Mutations in a nanobody against a VRR-NUC domain-containing protein

Target, from Arthrobacter agilis: MTRFPVLTAAEHRLKMCNAWSEQQLQDKVVQLAEELGWMTFHVYDSRRSNPGWPDLVLVHPVCRRLIIWELKSKNGRATPAQLTWLTALRNLGLNVGIKKPEDWASESIQRELAARADSTIEGTPSA

Starting nanobody, numbered sequentially: EVQLQASGGGLVQPGGSLRLSCAASGIIVSDYAMSWYRQAPGKQREVVATISSEGYTIYQDSVEGRFTISRDMAKNTVYLQMNSLKPEDTAVYFCNAKRFYRERLNYWGQGTQVTVSS

The two are predicted to dock like this:
Amino acid sequence: MTRFPVLTAAEHRLKMCNAWSEQQLQDKVVQLAEELGWMTFHVYDSRRSNPGWPDLVLVHPVCRRLIIWELKSKNGRATPAQLTWLTALRNLGLNVGIKKPEDWASESIQRELAARADSTIEGTPSA
Amino acid sequence: EVQLQASGGGLVQPGGSLRLSCAASGIIVSDYAMSWYRQAPGKQREVVATISSEGYTIYQDSVEGRFTISRDMAKNTVYLQMNSLKPEDTAVYFCNAKRFYRERLNYWGQGTQVTVSS
């Protein structure tokens, strides 16, 4: 027996989340965001838009927060156009970034959606 | 039939505490986003606190740090612990259950009065 996979709960959660498509991640994020009072805008078909705009915009009118995220599967990469948009938006002081299934598995996404204020913007955006 | 029965309101002095309860029947509280709203006389109903179906919580700025939403799954009940109460917290408080994404459902309970005055 060359491998005996005894995973912790956290390792198992990460493995399960990493199998998600981008759409599956989006469904989880949008459901939680709406449950917590966020208004959500997401694009199903961007072929008629300027390239690279982030897929998900979240507005919390009660907490007065705005979040703009590009969602990717585990192996997905931001395009150069997406990185240009994310960099420009971040330089304006907006809460922007790339989110992957590992960010759901770690509960980073959930904590940010439940927070009173925007988190520190370190290490974002990244492809 | 879905019923959300809110209780635990009352008259309290500034700085006091109350715990509101919302006993649910016809739904399982962990399947819904559960919220407390309040409505003061002459004002629009506003959300005060929400607990998501997965248990994440969010609060209106004016109550953050003073109010705590929680739930007891065995009793199918949602609570609002209200500490450091102020006269501006005076309102009728309502329990709400919403389901989002794919199936949008929205249920309201009857209100319970909270009055904060000396």
């Amino acid at each position: 027996m060359t491998r005996f996979p005894v995973l912790t709960a956290a390792e198992h959660r990460l493995k399960m989340c990493n199998a998600w498509s981008e759409q599956q991640l989006q469904d989880k994020v949008v459901q939680l965001a709406e449950e917590l009072g966020w208004m959500t805008f997401h694009v199903y078909d961007s072929r008629r838009s300027n390239p690279g705009w982030p897929d998900l915009v979240l507005v919390h009118p009660v907490c007065r927060r705005l979040i703009i995220w590009e969602l990717k599967s585990k192996n997905g990469r931001a395009t150069p156009a997406q990185l240009t948009w994310l960099t420009a938006l971040r330089n304006l002081g907006l809460n922007v970034g790339i989110k992957k299934p590992e960010d759901w598995a770690s509960e980073s996404i959930q904590r940010e959606l439940a927070a009173r204020a925007d988190s520190t913007i370190e290490g974002t955006p990244s492809a | 039939e879905v019923q959300l029965q809110a209780s635990g309101g009352g008259l309290v002095q500034p700085g006091g505490s109350l715990r509101l309860s919302c006993a649910a029947s016809g739904i399982i509280v962990s399947d819904y986003a559960m919220s407390w709203y309040r409505q003061a006389p002459g004002k629009q109903r506003e959300v005060v606190a929400t607990i998501s179906s997965e248990g994440y919580t969010i609060y209106q700025d004016s109550v953050e740090g003073r109010f705590t939403i929680s739930r007891d799954m065995a009793k199918n009940t949602v609570y609002l612990q209200m500490n450091s109460l102020k006269p501006e917290d005076t309102a009728v408080y309502f329990c709400n259950a919403k389901r989002f994404y794919r199936e949008r459902l929205n249920y309201w309970g009857q209100g319970t009065q909270v009055t904060v005055s000396s």

All structures and binding effects were computed predictions, not measurements.

The starting nanobody served as the working design and first received I58R and F100S. Its Ile58 (CDR2) lay against target Leu36, His60, Cys63 and Ala114, and its Phe100 (CDR3) against target Glu34 and Glu35. Predicted affinity decreased. No reliable complex emerged, perhaps because arginine's broad tip fitted poorly or serine covered too little surface.

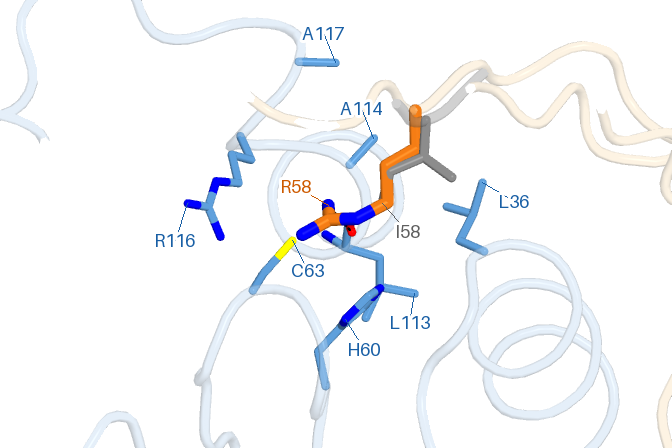
I58R near target Leu36, His60, Cys63 and Ala114, with the old side chain gray, the new one orange and target residues blue. Each close-up shows one of several predicted models, with close polar atoms joined by dashes; only those that persist from model to model count as bonds in the text.

S52A and S53N changed two CDR2 serines: Ser52 touched target Glu35 and Leu36, while Ser53 hydrogen-bonded to Glu35, partly through backbone. The predicted outcome for target engagement was a large loss. The binder's placement was uncertain, and removing both hydroxyls may have disturbed the fit around Glu35.

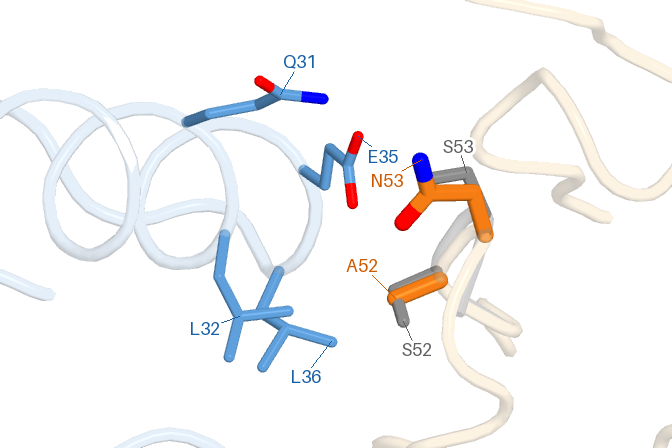
S52A and S53N beside target Glu35 and Leu36.

The next design combined A33T and Y59F. Binder Ala33 (CDR1) rested on target Glu35, and binder Tyr59 (CDR2) grazed target Cys63. The modelled interaction lost much of its strength. No dependable pose was found, though a branched threonine could have crowded Glu35.

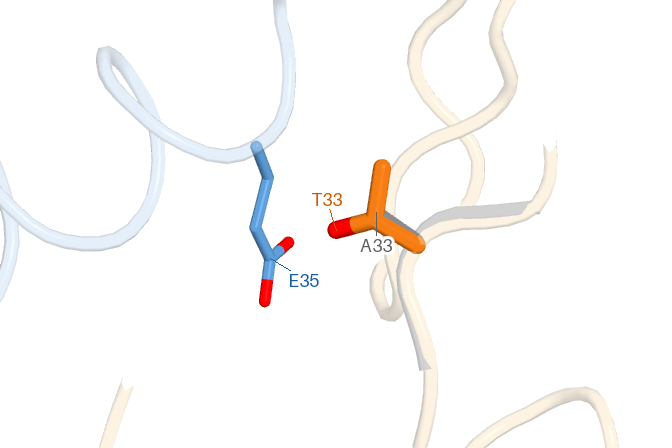
A33T, laid onto the earlier pose, beside target Glu35.

A33I changed the same alanine over target Glu35, while Y56L replaced a CDR2 tyrosine that contacted target Leu32, Leu36 and Gln110 and hydrogen-bonded to Glu107. Predicted affinity fell sharply. The complex was poorly defined, and bulk at binder position 33 was again a plausible cause.

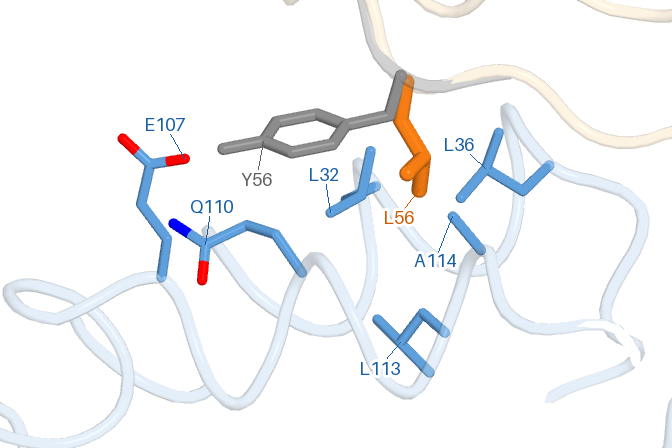
Y56L, laid onto the earlier pose, near target Leu32, Leu36, Glu107 and Gln110.

S53H replaced the serine bonded to target Glu35, and E103G removed a CDR3 glutamate with no steady target contact. The computed outcome for engagement was an improvement, and this became the working design. His53 kept both hydrogen bonds and added packing against Glu35. However, binder Glu54 lost its salt bridge to target Lys28, Tyr56 left target Leu36, and Tyr101 loosened from target Gln31. The extra packing, or less negative charge facing an acidic helix, may have outweighed these losses.

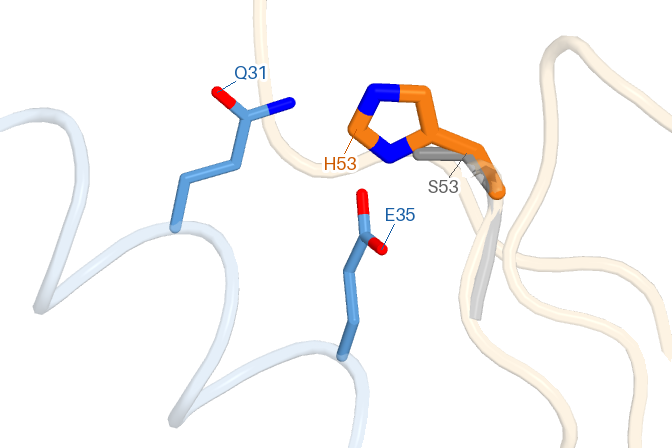
S53H near target Gln31 and Glu35, with the old binder laid onto the new pose.

S52T and Y101P followed, at a serine touching target Glu35 and a CDR3 tyrosine now just brushing target Gln31. The predicted interaction was far weaker than the working design's. The binder could not be placed reliably; threonine's extra methyl may have crowded the helix, or proline may have distorted CDR3.

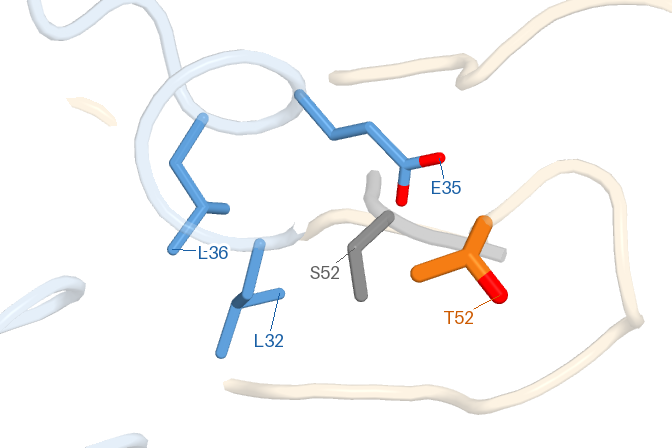
S52T beside target Leu32, Glu35 and Leu36.

H53G and F100S removed the histidine bonded to target Glu35 and the phenylalanine covering Glu34 and Glu35. Predicted affinity decreased greatly. Gly53 only skimmed Glu35, Ser100 hardly reached Glu34, and binder Arg104 lost its salt bridge to Glu34. Binder Tyr101 regained packing with target Gln31, but this apparently could not replace the hold on the two glutamates.

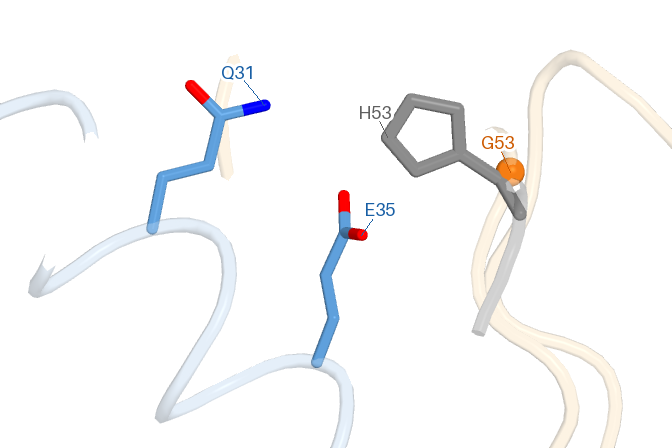
H53G near target Gln31 and Glu35.

T50V, Y56P and Y101V came together. In the binder, Thr50 (CDR2) lay against target Leu36, Tyr56 met target Leu32, Gln110 and Glu107, and Tyr101 grazed target Gln31. The modelled outcome was a large loss of engagement. No trustworthy pose remained, possibly because proline constrained the CDR2 backbone.

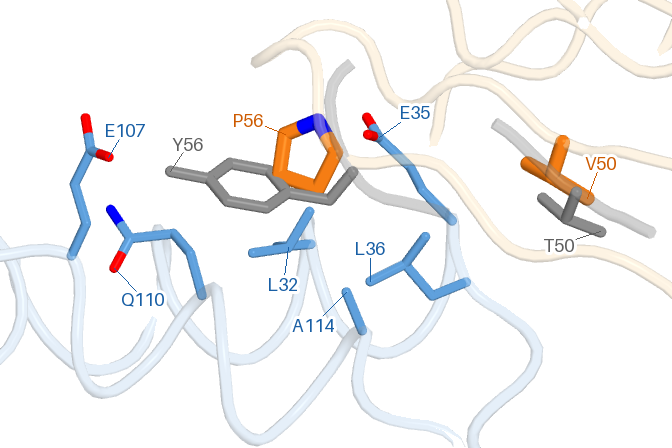
Y56P and T50V near target Leu32, Leu36, Glu107 and Gln110.

H53S restored serine at the position bonded to target Glu35, and Y101K replaced the tyrosine at the edge of target Gln31. The predicted interaction gained strength, and both mutations entered the working design. Ser53 kept the hydrogen bonds, Lys101 touched Gln31 only lightly, and the salt bridge from binder Glu54 to target Lys28 returned. That bridge, or added positive charge near the acidic helix, may have helped. Histidine's extra packing seemed dispensable.

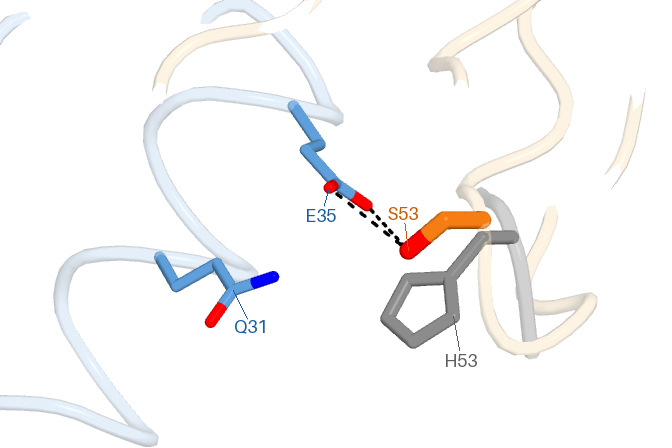
H53S near target Gln31 and Glu35.

S52N and I58Y enlarged the serine against target Glu35 and Leu36 and the isoleucine against target Leu36, His60, Cys63 and Ala114. Computed affinity dropped steeply. The binding geometry was uncertain, and either larger side chain might have overfilled its site.

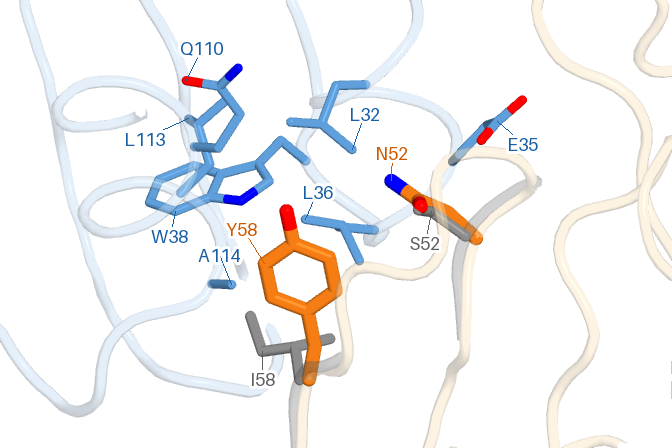
I58Y and S52N, laid onto the earlier pose, near target Glu35, Leu36 and Ala114.

Y59F and K101M altered binder residues in marginal contact with target Cys63 and Gln31, respectively. The predicted outcome for engagement was essentially no change, so neither was kept. Both contacts stayed marginal, suggesting that neither the tyrosine hydroxyl nor the lysine charge was essential. This also made A33T the likelier cause of the earlier loss with Y59F, although the background differed.

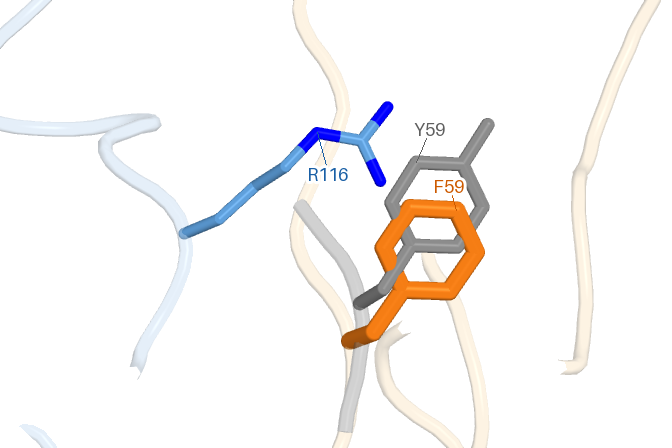
Y59F near target Arg116.

A33M and E54L replaced the alanine on target Glu35 and the CDR2 glutamate paired with target Lys28. The modelled interaction weakened greatly. No credible pose was obtained. Leucine could not form the salt bridge, but an earlier design had improved without it, which pointed tentatively to crowding by methionine.

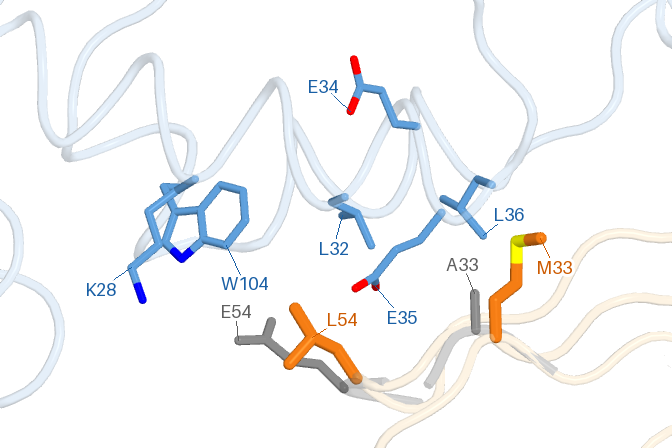
E54L and A33M near target Lys28, Glu34 and Glu35.

Another design carried I28T, Y56V and I58K. Binder Ile28 (CDR1) had no steady contact, Tyr56 touched target Leu32 and Gln110 and bonded to Glu107, and Ile58 met target Leu36, His60, Cys63 and Ala114. Predicted affinity increased, and all three joined the working design.

The pose shifted. Thr28 still made no steady contact, and Val56 kept Leu32 and Gln110 without the Glu107 bond. Lys58 lay along Leu36, His60 and Ala114 and hydrogen-bonded to the backbone of target Leu113, Ala114 and Ala115. Lysine's amine suits the carbonyls exposed at a helix end, which may have outweighed repulsion from nearby target Arg65, though no design isolated this mutation. Binder Asp61 gained contact with target Arg116, while binder Val47 left target Val62, and Thr50 and Ser52 lost their packing with Leu36.

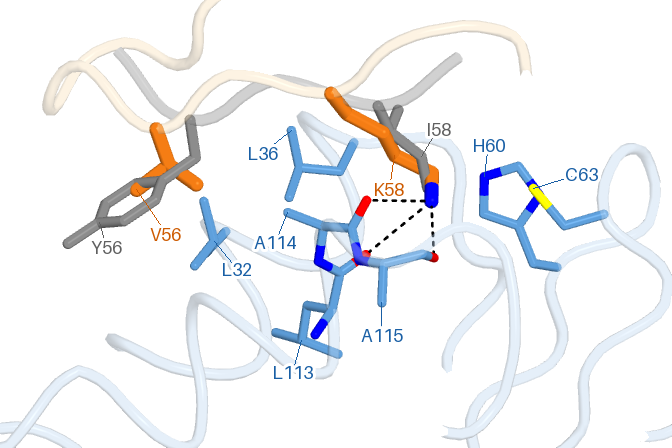
I58K and Y56V near target Leu32, Leu36, His60, Leu113, Ala114 and Ala115.

S53N, E54Q and T57M all fell in CDR2. Ser53 now bonded to target Gln31 as well as Glu35, Glu54 paired with target Lys28, and Thr57 brushed target Ala114. The computed outcome was a large loss of engagement. The pose was unreliable; asparagine may have misaligned the hydrogen bonds, and glutamine lacked the charge for a salt bridge.

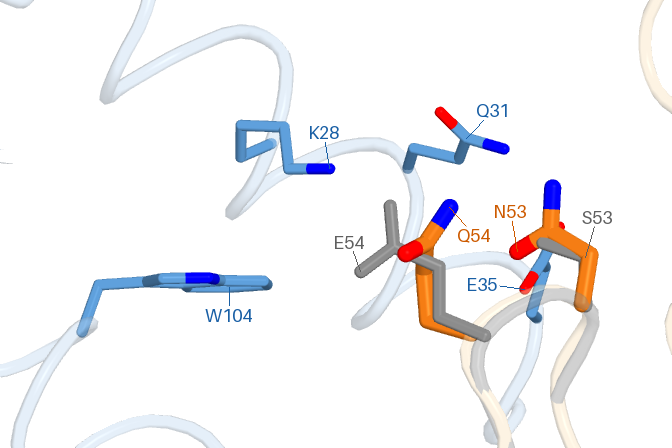
E54Q and S53N, laid onto the earlier pose, near target Lys28, Gln31 and Glu35.

A33R and T50R replaced the alanine against target Glu35 and a threonine lightly touching target Glu35 and Leu36. The predicted interaction lost a great deal of strength. No well-defined complex formed. The charges complemented Glu35, but there was probably too little room for such long side chains.

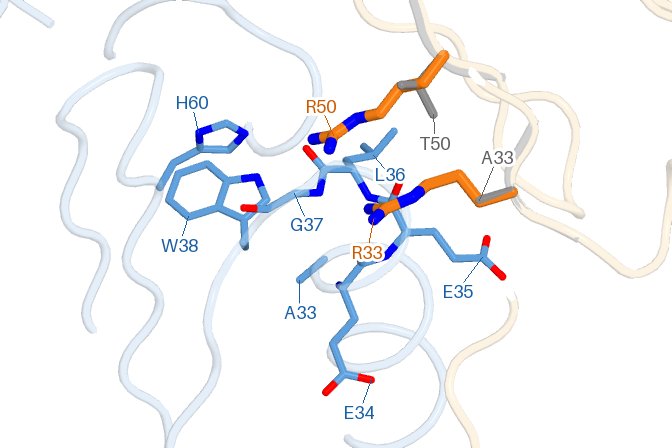
A33R and T50R, laid onto the earlier pose, near target Glu34, Glu35 and Leu36.

S53E, V56K and K58L changed the serine bonded to target Gln31 and Glu35, the valine on target Leu32 and Gln110, and the lysine bonded to the backbone of target residues 113 to 115. Predicted affinity decreased sharply. The pose was again uncertain. Glutamate could have repelled Glu35, lysine brought charge near Leu32, and leucine had no amine to offer the backbone.

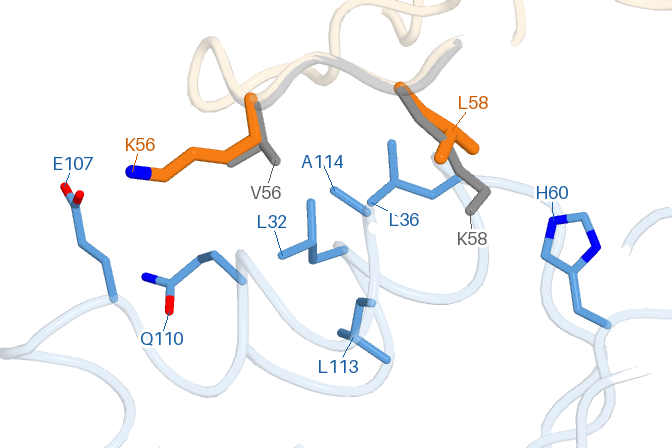
K58L and V56K, laid onto the earlier pose, near target Leu32, Leu36, Gln110 and Ala114.

The best design carried I28T, Y56V, I58K, Y101K and E103G. It was predicted to bind far better than the starting nanobody, with a confidently modelled interface.

Final sequence: EVQLQASGGGLVQPGGSLRLSCAASGITVSDYAMSWYRQAPGKQREVVATISSEGVTKYQDSVEGRFTISRDMAKNTVYLQMNSLKPEDTAVYFCNAKRFKRGRLNYWGQGTQVTVSS

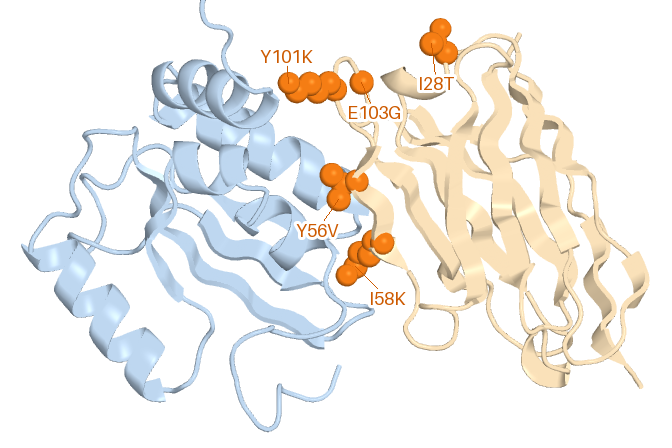
The whole final complex, with the target pale blue, the binder pale orange and side chains differing from the start as orange spheres.

The predictions favored a close fit around target Glu35, with binder Ala33 and Ser52 against it and Ser53 hydrogen-bonding to it; histidine also served at 53. Along that helix, they favored aromatic Phe100 over target Glu34 and Glu35, positive Arg104 paired with Glu34, and negative Glu54 paired with target Lys28. Binder Lys101 bonded to target Gln31 in the final model, but methionine had been tolerated there. At the neighboring patch, the preferred combination was compact, nonpolar Val56 on target Leu32 and Gln110, with slender Lys58 reaching past target Leu36 and His60 to the backbone of residues 113 to 115.

The predictions disfavored designs that enlarged binder Ala33, replaced Ser52, shrank Phe100, neutralized Glu54, put asparagine, glycine or glutamate at 53, put arginine, tyrosine or leucine at 58, or introduced proline at 56 or 101. Every design contained several mutations, so these single-position preferences remained inferences.